Interviewer: The target is an archaeal Trm112 family protein: MCKLKYRLMDILACPMCRNFPLRLIVFSRDSRYSVKETMRCELYCSYHDGLIEQLKETNCKECYSFEITDGLLICQRCGRWYAIIDEIPIMLPDNFRDRKREREFVERWGDKIPPEILKTLSME

The starting design is a 72-residue minibinder: LREEIRSFLASQKRYFEKPEPVDFDVEAEVERVLELMERAKPGEIVSRPLEFRNKNGELVGAVLAVMRRPRQ

The two are predicted to dock like this:
Amino acid sequence: MCKLKYRLMDILACPMCRNFPLRLIVFSRDSRYSVKETMRCELYCSYHDGLIEQLKETNCKECYSFEITDGLLICQRCGRWYAIIDEIPIMLPDNFRDRKREREFVERWGDKIPPEILKTLSME
Amino acid sequence: LREEIRSFLASQKRYFEKPEPVDFDVEAEVERVLELMERAKPGEIVSRPLEFRNKNGELVGAVLAVMRRPRQ
């Protein structure tokens, strides 16, 4: 069973403009009882929201104890965003985006979306 | 790296299996992505479209874009 971890953000780039890293906002996550094996990110730590080279320490045991269920990925270069729904990052190119589902997502999570980002999302 | 790629690809298969199962070999795609990354230069973004067809026969799918690791 594949679970969505924060570490995935250390490898994902924007599927349209190829900017790395994507900004992650977590709306919901689950906790596990124990984590035996962790790996520190190489470039970007989405749990601490910082480049590895600029962080003094990372709490990877705590990070790995979480499994992300819902959230938002934002490309800060082009402004595109991608929903995480039910542990699935929905990385669709523009021509395959489901605008109805995107509006429903924004409606459901609107209270947790920063206002400056919410304005950008509602333009489409 | 391999585990993260597998996790992402499996999640995309789950997304597109609704409403019907899709023929998508996650492990084969993991190997193809790793091959592309091996040929890329450190710091480059490797892109691979994941191709599924909807019920209208239209090509749909996510794009996996990953950063080649600068481990050397």

Where do they meet?

Designer: The binder's first helix covers a hydrophobic patch including target Leu8, Ile88 and Met91. Its second strand pairs with the target backbone and reaches the target's acidic Asp10 and Glu42. All structures and binding effects here are computed, not measured.

Interviewer: What is expected from the binder swaps Ser11Met + Val63Ile?

Designer: Probably unchanged binding, so the start remains the incumbent, our best so far. Met11 reaches beyond target Ile88 to Cys2, Leu4 and Pro89 without evident benefit, while Ile63 keeps valine's contacts.

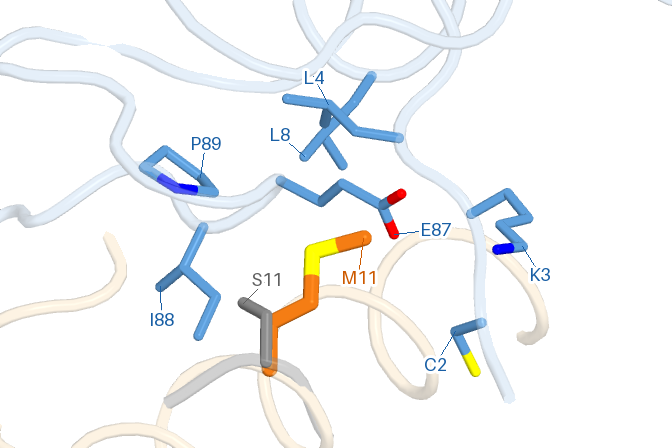
Ser11Met near target Cys2, Leu4 and Ile88, with the old side chain gray, the new orange and the target blue. Throughout, dashed lines are the polar contacts of just the one model drawn; a bond that most other predictions lack is treated as absent in the text.

Interviewer: Is Phe8Ala + Gln12Arg + Arg14Met + Val63Ala an improvement?

Designer: No, a large predicted step backward, with no reliable placement. Binder Phe8 lay against target Leu8, Leu12, Pro89 and Met91, and alanine plausibly leaves that pocket empty, though any swap could contribute.

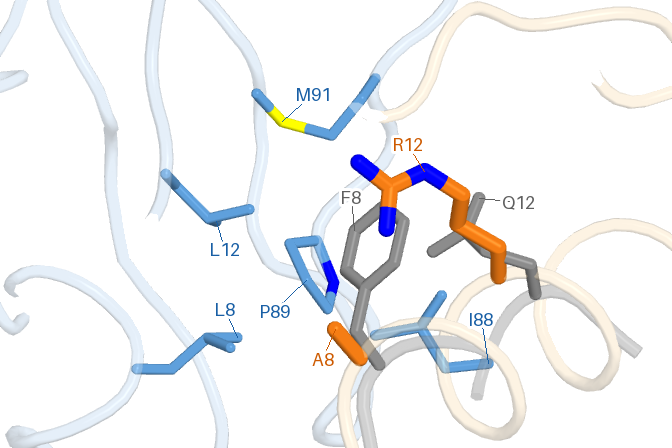
Phe8Ala + Gln12Arg laid onto the earlier pose, near target Leu8, Pro89 and Met91.

Interviewer: Summarise the consequence of Phe8Leu + Ser11Val.

Designer: Reduced predicted binding, and an uncertain pose. Leucine may not fill the ring's space, but Val11, replacing a serine beside target Ile88, could share the blame.

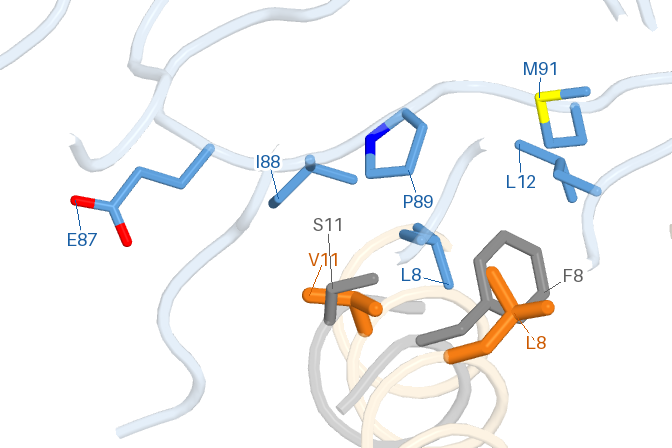
Phe8Leu + Ser11Val near target Leu8, Leu12 and Ile88.

Interviewer: What should Glu4Trp + Ser11Phe + Ile45Tyr + Ala62Val do?

Designer: Probably leave binding unchanged. Phe11 spreads over the target's N-terminus, Tyr45 meets target Phe20, and Val62 reaches Phe96. Losing the salt bridge to target Arg7 and a backbone hydrogen bond to Met91 may offset that.

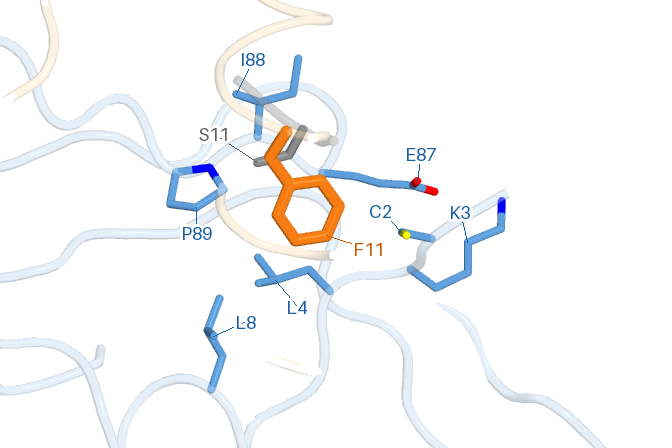
Ser11Phe near target Cys2, Leu4 and Pro89.

Interviewer: Does Ala62Gly + Arg69Ser beat the incumbent?

Designer: No, it's predicted to be on par. Ser69 trades salt bridges with target Asp10 and Glu42 for a hydrogen bond to Glu42, so this arginine seems dispensable. Gly62, like alanine, only grazes the target.

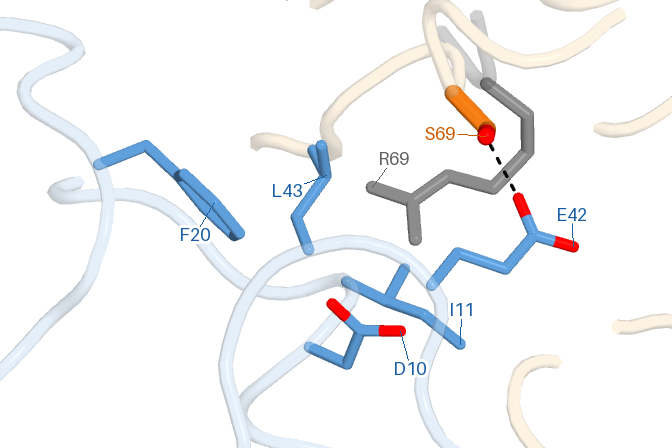
Arg69Ser near target Asp10 and Glu42.

Interviewer: Sum up Glu4Lys + Ser11Tyr + Gln12Tyr + Ala65Tyr.

Designer: Reduced predicted binding, in a shifted pose. Lys4 gives up the salt bridge to target Arg7, and Tyr65 loses backbone pairing with target Ala13. Either loss could matter.

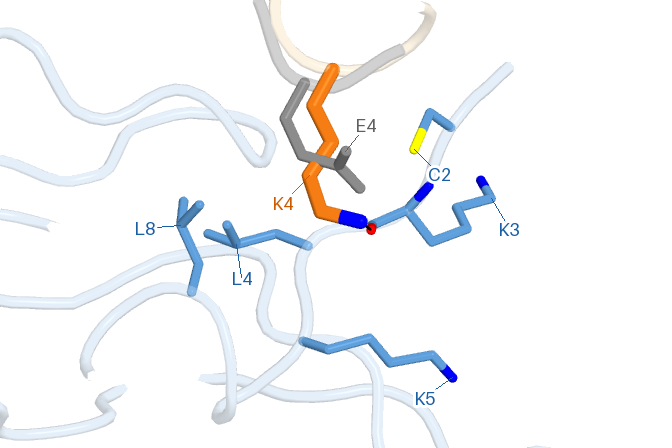
Glu4Lys near target Cys2 and Lys3, with the old binder laid onto the new pose.

Interviewer: What is the outlook for Phe8Leu + Tyr15Glu + Ala65Gln + Arg69Tyr?

Designer: Probably diminished binding. No dependable pose explains it, but the variant removes two rings from the hydrophobic patch, including binder Tyr15, which covered target Ile88 and Ile90.

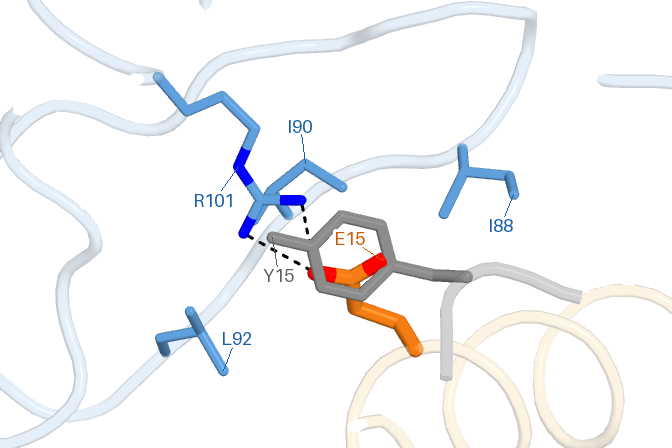
Tyr15Glu near target Ile88, Ile90 and Arg101.

Interviewer: Is Ser7Ala + Glu35Arg + Ala62Pro + Val63Ser an improvement?

Designer: Yes, a large predicted one, and it becomes the incumbent. Pro62 settles against target Phe96, while Ser63 releases valine's contacts. Binder Val66 replaces Ala65 in pairing with target Ala13, and binder Arg68 now bridges to Asp10 and Glu42. The strand seems to slide one residue into a better fit. Ala7 and Arg35 make little or no contact, but no swap can be credited alone.

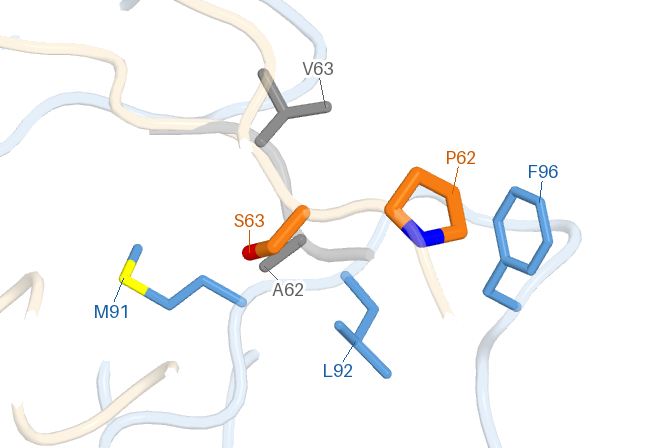
Val63Ser + Ala62Pro near target Met91, Leu92 and Phe96, with the old binder laid onto the new pose.

Interviewer: Summarise Arg6Ala + Ile45Glu + Pro62Glu + Arg68Lys on that background.

Designer: Reduced predicted binding. Lys68 keeps the charge but loses the salt bridges to target Asp10 and Glu42, perhaps lacking arginine's reach. Packing against target Cys2, Ala13 and Phe96 also fades.

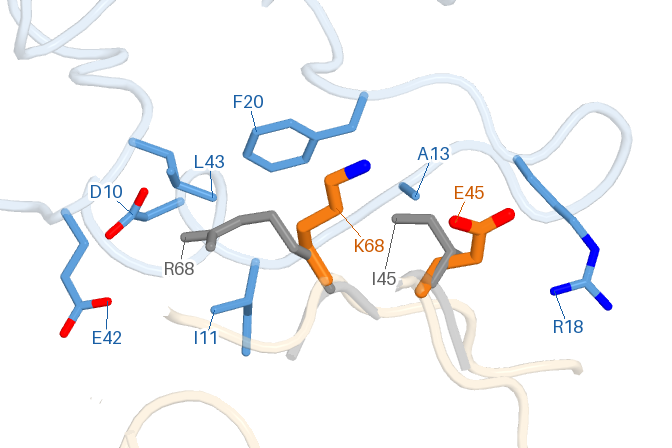
Arg68Lys + Ile45Glu near target Asp10, Arg18 and Glu42.

Interviewer: What is expected from Leu1Phe + Pro19Lys?

Designer: Probably improved binding, and both swaps carry forward. Leu1 touched only target Ile11, whereas the broader ring also meets Arg7, Asp10 and Glu42. Lys19 makes no stable contact, though replacing proline might steady the helix.

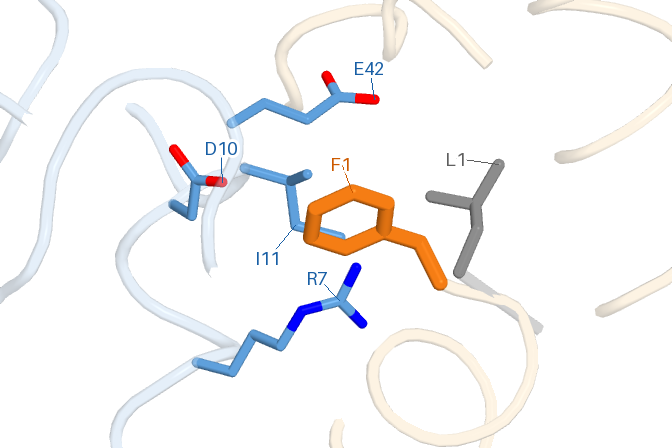
Leu1Phe near target Arg7, Asp10, Ile11 and Glu42.

Interviewer: Does Met67Trp + Arg71Gln improve on that?

Designer: Yes, a predicted improvement, and the new incumbent. Trp67 keeps target Ile11 and adds Leu12, while Gln71 preserves arginine's contacts with target Glu42 and Leu43. Wider hydrophobic coverage is a plausible cause, though the swaps come together.

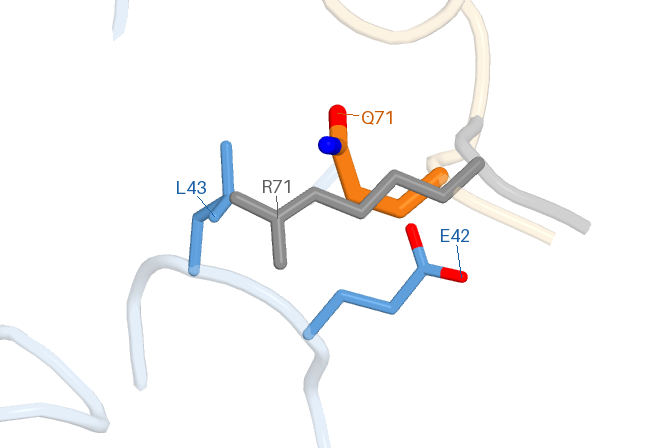
Arg71Gln near target Glu42 and Leu43.

Interviewer: Sum up Phe1Tyr + Tyr15Glu.

Designer: Greatly reduced predicted binding. Tyr1 adds hydrogen bonds to target Asp10 and Glu42, and Glu15 gains a salt bridge with target Arg101 but loses Leu92. Putting a charge against hydrophobic side chains may cost more than those bonds repay.

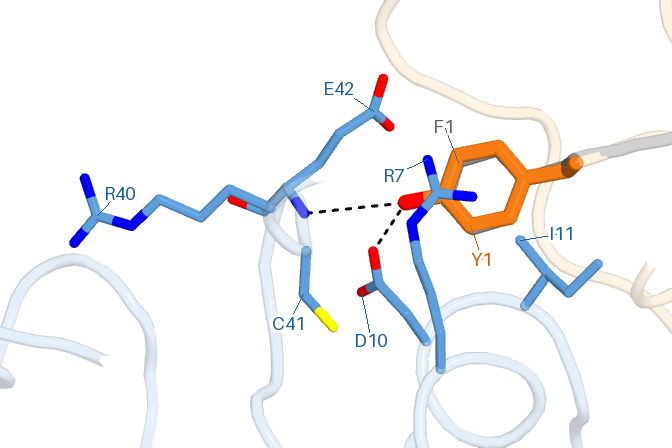
Phe1Tyr near target Asp10 and Glu42.

Interviewer: What should Ser63Asn + Leu64Lys do?

Designer: Probably diminish binding. Asn63 gains a hydrogen bond to target Met91 and contact with Pro93, while Lys64, like leucine, just brushes target Pro15. The contacts don't explain the decline.

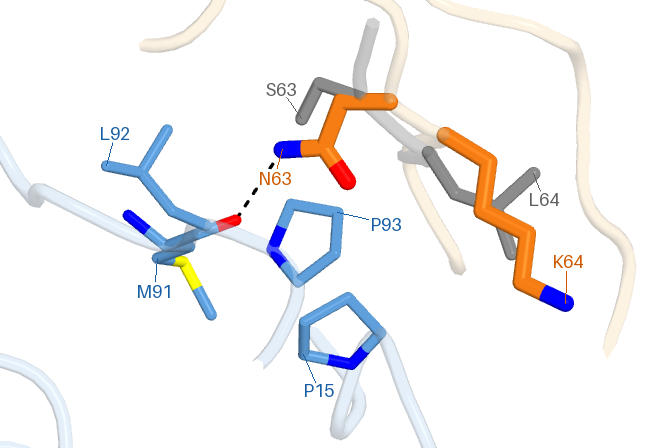
Ser63Asn + Leu64Lys near target Pro15, Met91 and Pro93.

Interviewer: Is Phe8Leu + Arg14Gln an improvement?

Designer: No, a predicted step backward. Leu8 holds target Leu8 and Pro89 but loses Leu12 and Met91, suggesting an underfilled pocket, even as Gln14 closes on target Ile88.

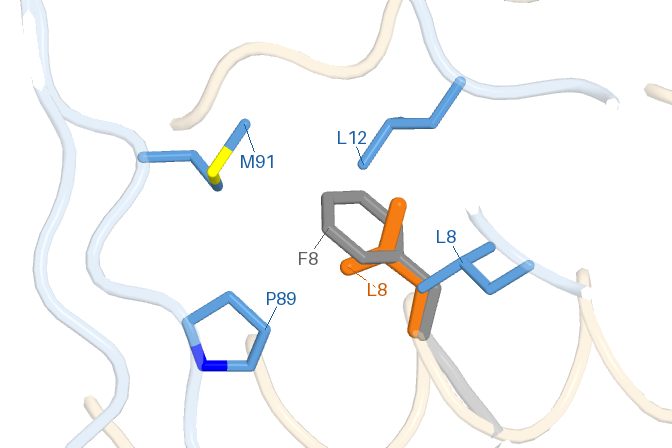
Phe8Leu near target Leu8, Leu12, Pro89 and Met91.

Interviewer: Summarise Phe8Val + Ser47Asp + Val66Phe + Arg68Met.

Designer: Greatly reduced predicted binding. Val8 reaches only target Leu8, Phe66 loses packing against target Ala13 and Cys14, and neutral Met68 cannot form salt bridges. A new one from Asp47 to target Arg18 apparently cannot compensate.

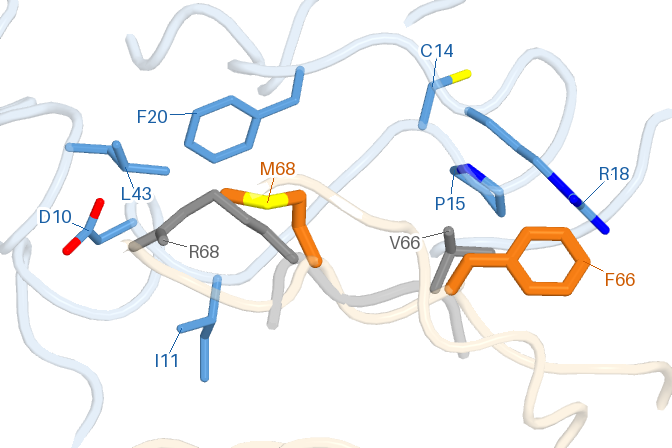
Arg68Met + Val66Phe near target Asp10, Pro15 and Phe20.

Interviewer: What is expected from Glu4Tyr + Ile5Val + Ala7Val + Pro62Val?

Designer: Probably much diminished binding. Tyr4 exchanges the salt bridge to target Arg7 for a hydrogen bond to Tyr64, and Val5 nearly loses target Ile11. Those changes may dominate, since Val7 adds target Leu4 and Val62 retains Phe96.

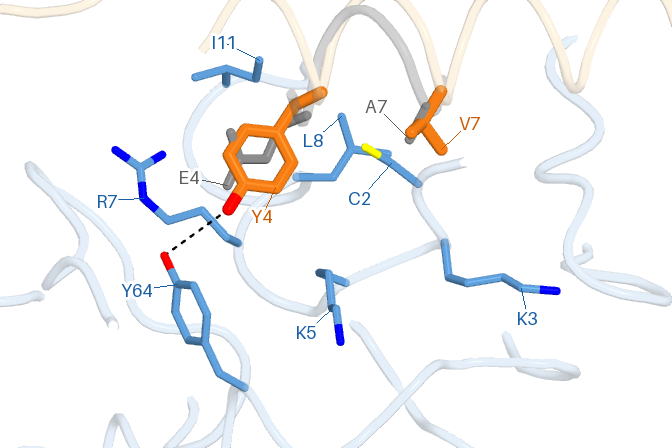
Glu4Tyr + Ala7Val near target Cys2, Arg7 and Tyr64.

Interviewer: Which design comes out best?

Designer: The one carrying Leu1Phe + Ser7Ala + Pro19Lys + Glu35Arg + Ala62Pro + Val63Ser + Met67Trp + Arg71Gln, predicted to bind far better than the start: FREEIRAFLASQKRYFEKKEPVDFDVEAEVERVLRLMERAKPGEIVSRPLEFRNKNGELVGPSLAVWRRPQQ

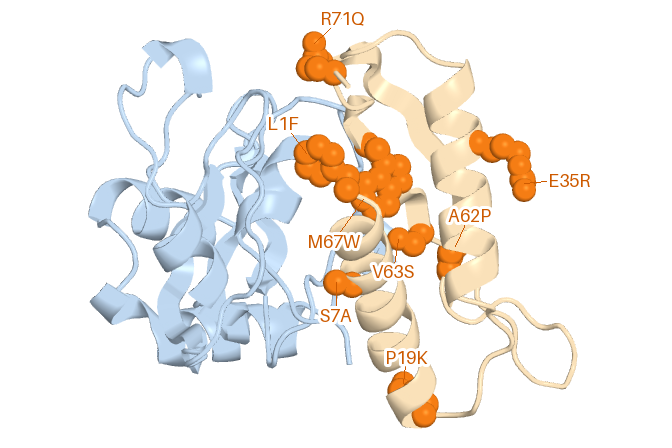
The final complex, target pale blue and binder pale orange, with changed side chains as orange spheres.

Interviewer: What does this target want from a binder?

Designer: The predictions favor aromatic rings on its hydrophobic surfaces: binder Phe8 in the pocket by target Leu12 and Met91, Tyr15 over target Ile88 and Ile90, and Phe1 and Trp67 around target Ile11. They favor binder Pro62 against Phe96, and a strand pairing binder Val66 and Arg68 with target Ala13 and Ile11. The preferred charges are binder Glu4 facing Arg7, and binder Arg68 facing Asp10 and Glu42.

They argue against shrinking binder position 8, putting glutamate at 15 or replacing Arg68, although each warning rests on combined swaps. Extra bulk at position 11 brings no evident gain, and added polar bonds need not improve predicted binding.